The target is the DnaK suppressor protein-like N-terminal domain-containing protein from Thiothrix.

Target sequence: MNNQTRQPATRAELEALETELVKREQKLVADLQGTHDKDLEEQAIERQTDEVWDALLIQTRNELAEVRAALLRLQ

Starting nanobody, numbered sequentially rather than by an antibody scheme: QLQLVESGGGLVQAGGSLRLSCTASGSYTMIGWFRQGPGKEREFVAVILVDVPFTFYVDSVKGRFTISRDNAKNTLYLQMNSLKSEDTAVYYCAAKGPDGSRRFYWGKGTRVTVSS

Backbone model:
């Protein structure tokens, strides 16, 4: 049985992950800042999906904080 | 403008599998699945971000459902395995266009019934 043990993340791997998480955060922020539909029924649907995007943004920011903390420990 | 057509719903026994499809008529920056069970509010299931490779699932479907895309066919899939009675719902495909607005385009839905 060969070599499926997980290895600690390297600095390069953490920096790549940080870059991807920043891009994801920027995308989610941009999507939340778009123009609202004037139709009240459509706005109610937007609010339901916005709650999901808010949760995704919070998760992304938490992951980013974890990656940045790991990078700081490798200094 | 952007049109979404779902298919693949039906009746399936608990523990079974089903694959849903959604064909899009145009471009989008996000696409995913929502569902509405009997007597419940519409809830998020899974999403793909197109310009940043990222997928996200509601906790209740993690490990059982897989969202994927075929870019050549402009088609989104939801592979549903190990189905449970609580997965019974109308499943909706939803997408955001590239125009910077917060508008979601929705399909008409496809019904999934999981029998015990």

All structures and outcomes described here are model predictions, and none comes from an experiment.

## Candidate 1: position 103

R to K at position 103 scores about level with the starting design, our first baseline. The binder's R103 only grazes target E42 and E46, so there may be little to lose. The lysine variant cannot be placed reliably on the target, which leaves its contacts uncertain, and arginine stays.

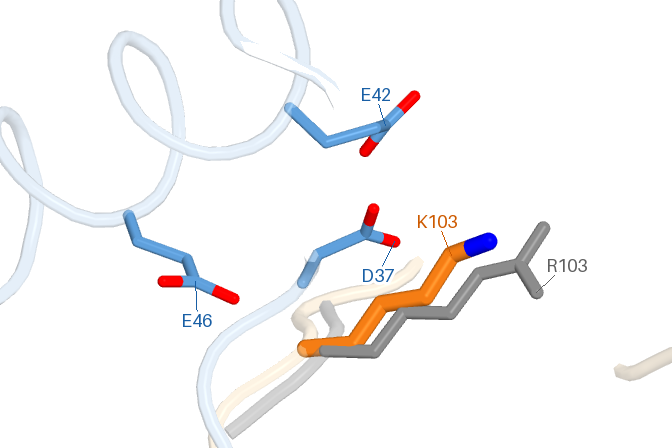
R to K at position 103, with the old side chain in gray, the new one in orange and target D37, E42 and E46 in blue. In every panel, a dashed line is a polar contact in that particular model; the text counts only contacts that most of the models share.

## Candidate 2: positions 54 and 102

F to W at position 54, together with R to S at position 102, lowers predicted affinity. In the baseline, binder F54 rests against target R24 and L56, while R102 lies along target L32 and the G34–H36 loop and forms a salt bridge with D50. Serine is probably too short to do the same, but with two substitutions and no trustworthy structure, neither can be singled out. Both are dropped.

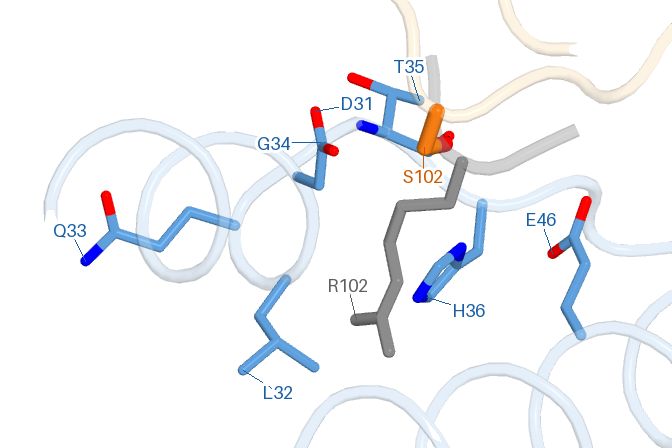
R to S at position 102, beside target residues D31 through H36 and E46.

## Candidate 3: position 104

With F to W at position 104, the nanobody is expected to be a stronger binder. Both rings sit against T49 and W53 on a target helix, and the larger indole may cover that surface more fully. Elsewhere, binder K96 gains a salt bridge to target D31, and binder F44 and F56 reach target W53 and V52 respectively, although binder D51 lets go of target K27. W104 enters the baseline.

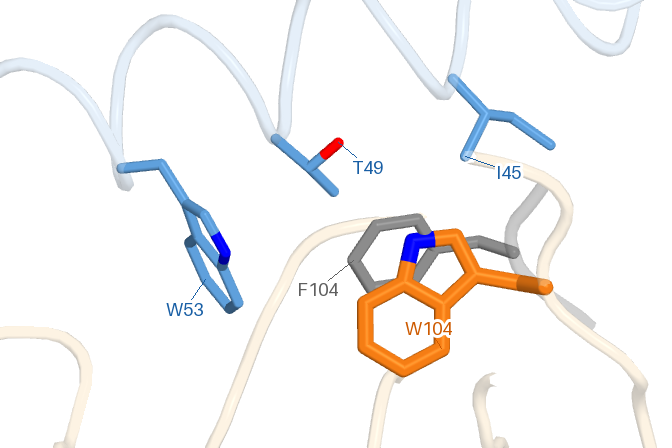
F to W at position 104, with target I45, T49 and W53.

## Candidate 4: position 102

R to I at position 102 scores far below the baseline. The arginine now hydrogen bonds to target H36 and the backbone of L32 and G34, besides pairing with D50. A short, branched hydrocarbon can supply none of those side-chain bonds, which is a likely cause, though the variant's own geometry is unresolved. R102 is retained.

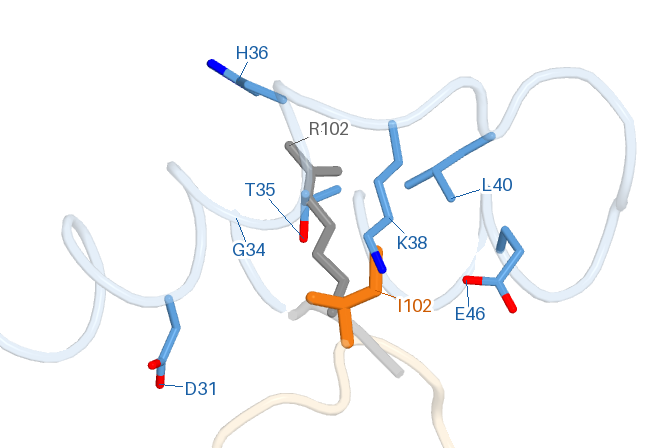
R to I at position 102, with target residues including G34, T35, H36 and E46.

## Candidate 5: position 56

F to Y at position 56 leaves predicted affinity about where it was. Either ring lies against V52 and L56 of the target, and the added hydroxyl finds no evident partner. The baseline keeps phenylalanine.

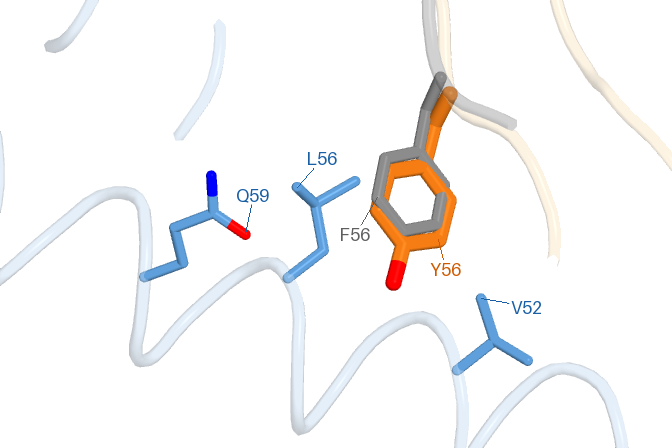
F to Y at position 56, with target V52, L56 and Q59.

## Candidate 6: position 29

T to W at position 29 is about as likely to bind as the baseline, by the model. Threonine's hydrogen bond to target K27 gives way to packing against K27 and D31, while the neighbouring binder residue M30 loses its contact with both. The indole seems to replace existing contacts more than add to them, and it is not kept.

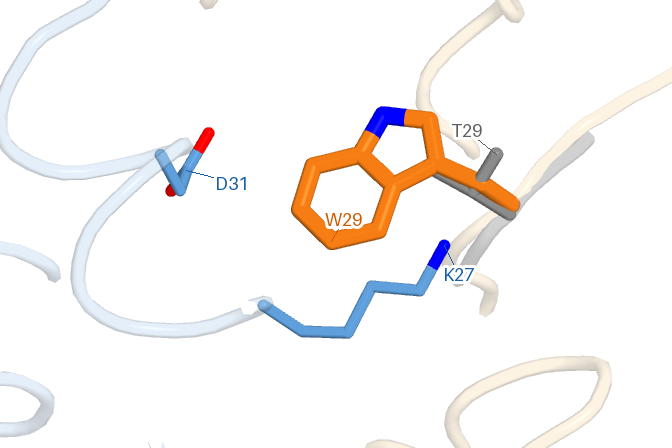
T to W at position 29, next to target K27 and D31.

## Candidate 7: position 53

P to D at position 53 raises predicted affinity. Its own contacts do not explain this: proline just brushes target E20, and aspartate has no lasting partner on the target. However, nearby binder D51 recovers its salt bridge with target K27, and binder F44 gains a backbone hydrogen bond to target Q48. Removing proline's constraint may let the loop settle differently. D53 is carried forward.

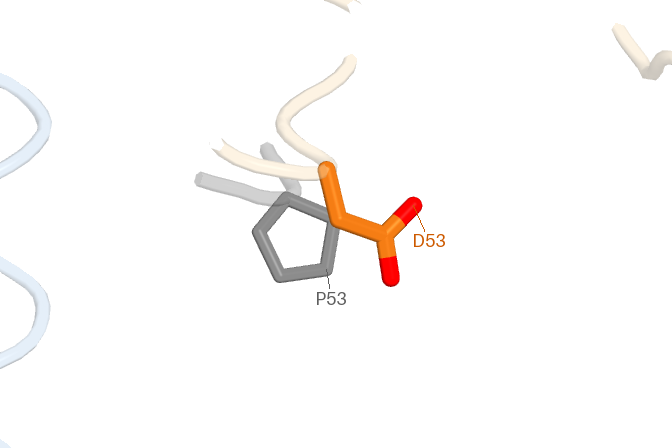
P to D at position 53 of the binder, with no target residue near enough to show.

## Candidate 8: position 96

K to H at position 96 is expected to give a much weaker binder. Lysine lies against target D31 and forms a salt bridge with it. Histidine is mostly neutral, and its rigid ring may fit poorly here, but without a dependable pose we cannot separate the effects of shape and charge. The baseline is unchanged.

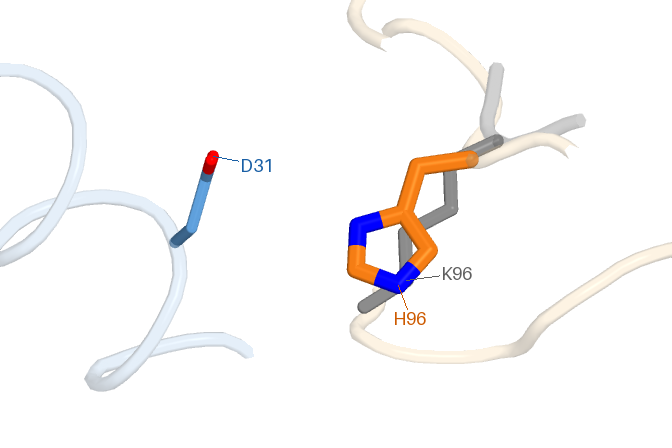
K to H at position 96, beside target D31.

## Candidate 9: position 51

D to A at position 51 makes the design less likely to bind, by the model. Aspartate pairs with target K27, whereas alanine makes no persistent contact. This suggests that the salt bridge is useful in the present baseline, and D51 stays.

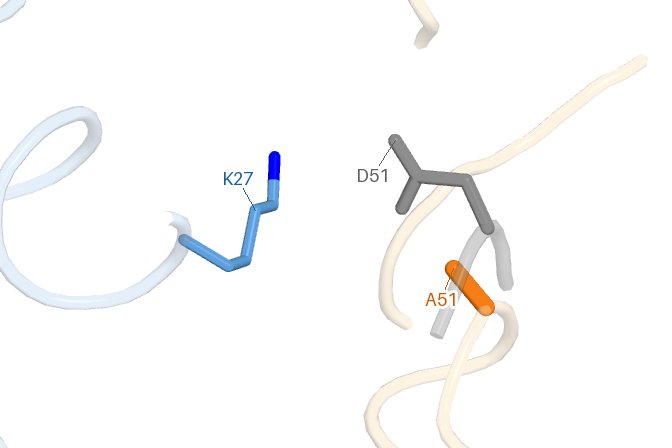
D to A at position 51, beside target K27.

## Candidate 10: position 103

R to A at position 103 scores much like the baseline. Arginine by now forms a salt bridge with D37 in the target loop, and alanine merely touches that residue. The bridge may be worth little, or a new one between binder R42 and target E41 may compensate. Alanine is not adopted.

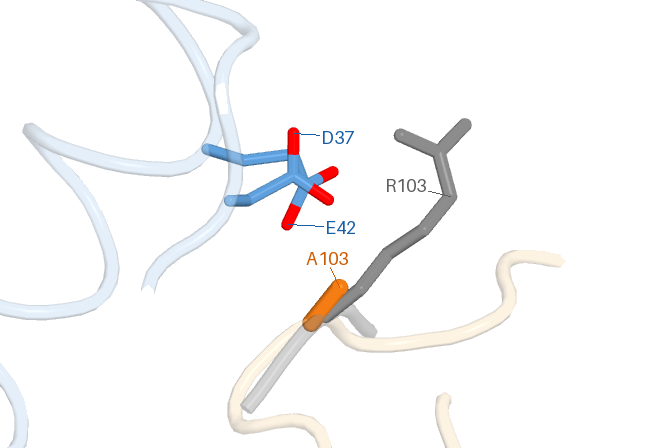
R to A at position 103, with target D37 and E42.

## Candidate 11: position 102

For R to S at position 102, this time alone, predicted affinity is lower. Arginine stretches along target L32 and the G34–H36 loop, making hydrogen bonds and pairing with D50, while serine keeps only the contact with G34. The site appears to need more reach than a small polar group offers, so R102 remains.

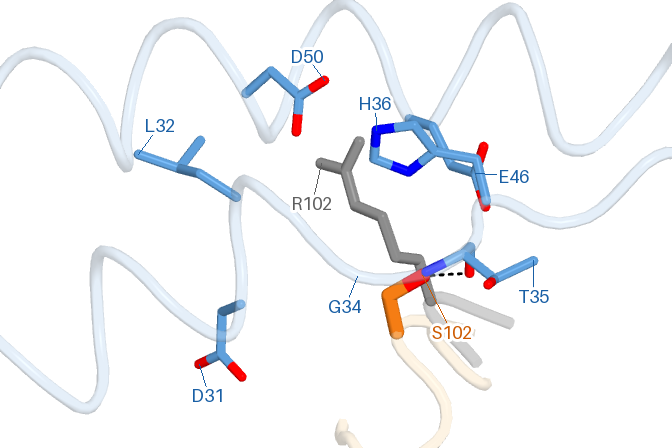
R to S at position 102, with target residues including L32, G34, T35, H36 and D50.

## Candidate 12: position 102

R to K at position 102 scores above the baseline. Lysine preserves the salt bridge to target D50, the packing along the loop and the main-chain hydrogen bond with T35. It gives up the hydrogen bond to H36, bonds to the backbone of L32 in place of D31, and also lies against E46 and D50. Binder R103 and W104 gain hydrogen bonds to target E46 and T49 respectively, so the slimmer cation may let this whole segment seat better. K102 joins the baseline.

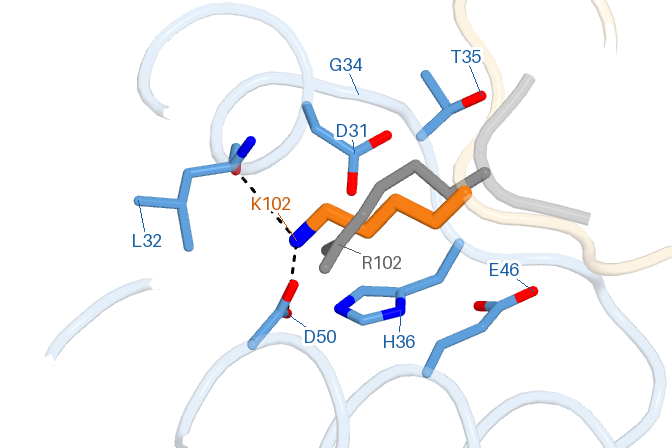
R to K at position 102, with target residues including L32, T35, H36, E46 and D50.

## Candidate 13: position 54

After F to E at position 54, predicted affinity is far lower. Phenylalanine spans target R24 and L56; glutamate makes a salt bridge with R24 but loses L56. Binder V52 also comes away from target R24, and binder F56 from target V52. A new charge pair apparently cannot repay the loss of this hydrophobic packing, and F54 is kept.

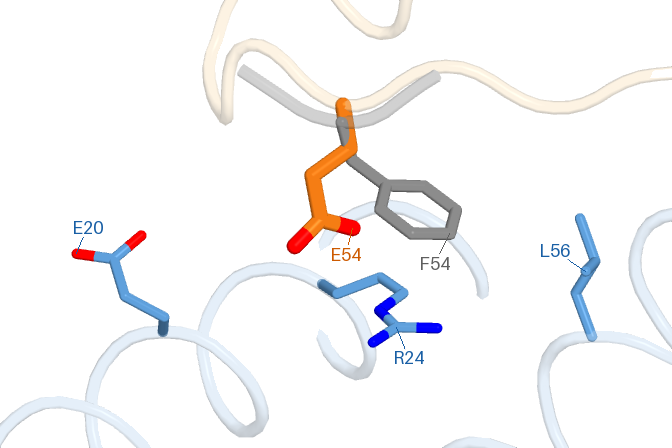
F to E at position 54, with target E20, R24 and L56.

## Candidate 14: positions 56 and 100

F to Y at position 56 with G to S at position 100 scores on a par with the baseline. Tyrosine again covers target V52 and L56 as phenylalanine does, and serine keeps glycine's main-chain hydrogen bond to target T35. Neither substitution is carried forward.

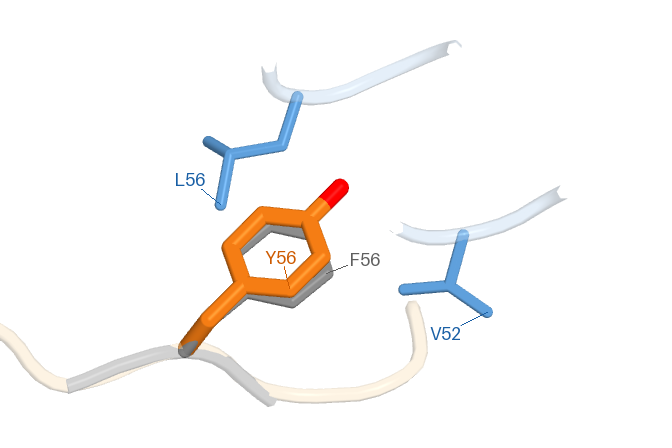
F to Y at position 56, with target V52 and L56.

## Candidate 15: position 100

G to N at position 100 is expected to bind about as well as the baseline. The hydrogen bond with target T35 persists, and because it joins two backbones, the new amide probably has little to add. Glycine stays.

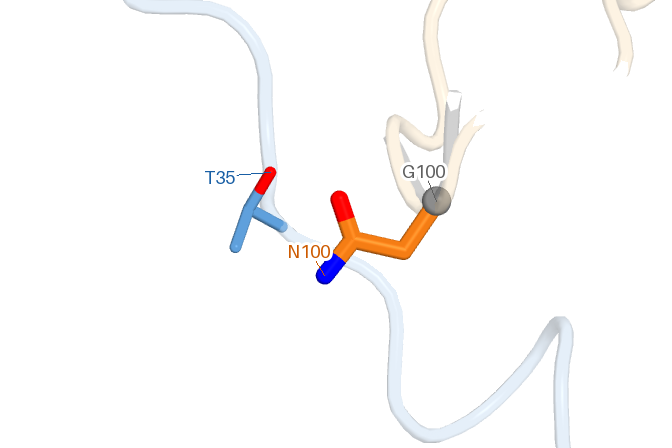
G to N at position 100, beside target T35.

## Candidate 16: positions 30 and 96

M to N at position 30 and K to Q at position 96 together make the design more likely to bind, by the model. Methionine leans on target K27, D31 and W53, whereas asparagine hydrogen bonds to K27 and D31. Glutamine gives up lysine's salt bridge to D31 and only skims W53. Binder F34 and W104 also regain packing on target T49 and W53 respectively.

One reading is that N30 takes over as the polar partner of target D31, making the charge at 96 dispensable. Neither substitution is tested alone, so the credit belongs to the pair, and both enter the baseline.

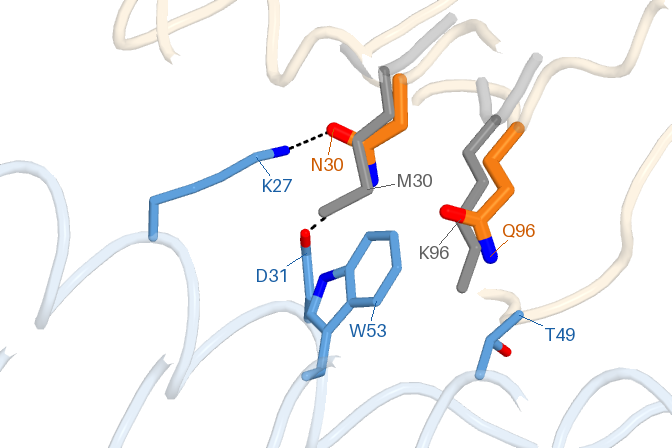
M to N at position 30 and K to Q at position 96, with target K27, D31, T49 and W53.

## Candidate 17: position 100

G to Y at position 100 brings no clear change in predicted affinity. Tyrosine makes only glancing contact with target G34 and T35, and glycine's main-chain bond to T35 is lost. That bond therefore seems not to be critical. The baseline retains G100.

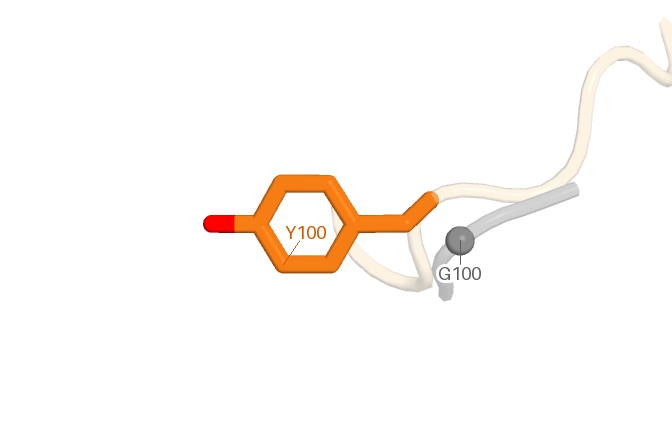
G to Y at position 100 of the binder, with no target residue close enough to appear.

## Candidate 18: positions 100 and 102

G to R at position 100 combined with K to H at position 102 scores below the baseline. Arginine exchanges the backbone bond to target T35 for a salt bridge with D31, but comes close to the like-charged K27. Histidine keeps much of lysine's contact with the target loop, yet meets D50 with a hydrogen bond in place of a salt bridge. The repulsion, the lost charge pair or both could be responsible, and neither substitution is kept.

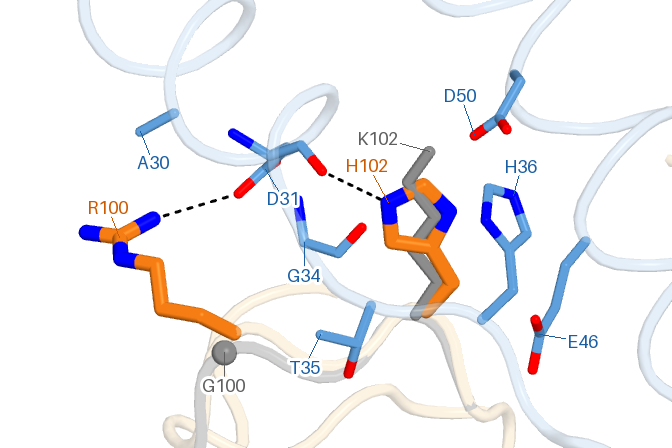
G to R at position 100 and K to H at position 102, with target residues including D31, T35, H36 and D50.

## Candidate 19: position 100

With G to D at position 100, binding is about equally likely, by the model. Aspartate makes the same backbone hydrogen bond to target T35 as glycine, and its charge finds no partner on the target. The baseline stands.

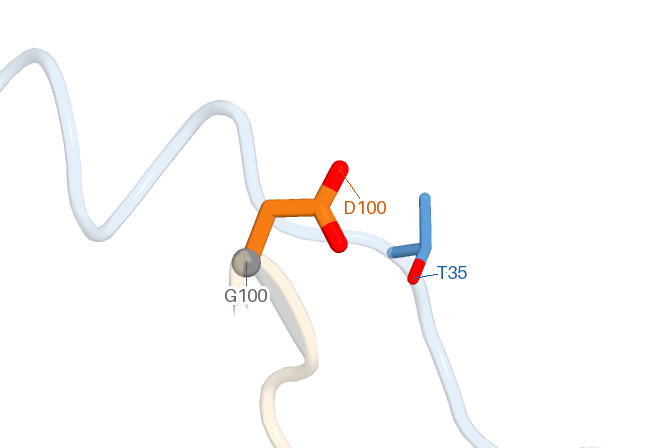
G to D at position 100, beside target T35.

## The resulting design

The best design overall is candidate 16, whose predicted affinity is far higher than that of the start and whose interface is modelled with confidence. It carries M to N at position 30, P to D at 53, K to Q at 96, R to K at 102 and F to W at 104.

Final sequence: QLQLVESGGGLVQAGGSLRLSCTASGSYTNIGWFRQGPGKEREFVAVILVDVDFTFYVDSVKGRFTISRDNAKNTLYLQMNSLKSEDTAVYYCAAQGPDGSKRWYWGKGTRVTVSS

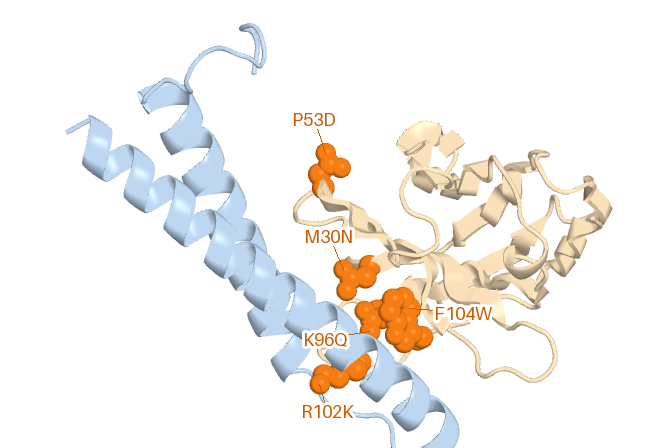
The whole final complex, with the target in pale blue, the binder in pale orange and the side chains that differ from the start as orange spheres.

## What this target wants from a binder

The predictions favor a long, positively charged side chain at binder position 102, running along the target's G34–H36 loop and pairing with D50. Lysine ranks above arginine, serine falls below arginine, and isoleucine falls far below it.

Against the target's helices, they favor aromatic packing: tryptophan at 104 on target T49 and W53, phenylalanine at 54 across target R24 and L56, and phenylalanine or tyrosine at 56 on target V52 and L56. Binder F34, F44, V47, L49, V52 and W106 extend this surface, though none is varied here.

Around target K27 and D31, the preferred partners are polar: aspartate at 51, and asparagine at 30 together with glutamine at 96. Aspartate is also favored over proline at 53, probably for an indirect reason. Positions 29, 100 and 103 tolerate the single substitutions tried without benefiting from them.

The predictions argue most strongly against isoleucine at 102, histidine at 96 and trading the ring at 54 for glutamate, even though that makes a salt bridge. They also disfavor alanine at 51, and arginine at 100 combined with histidine at 102.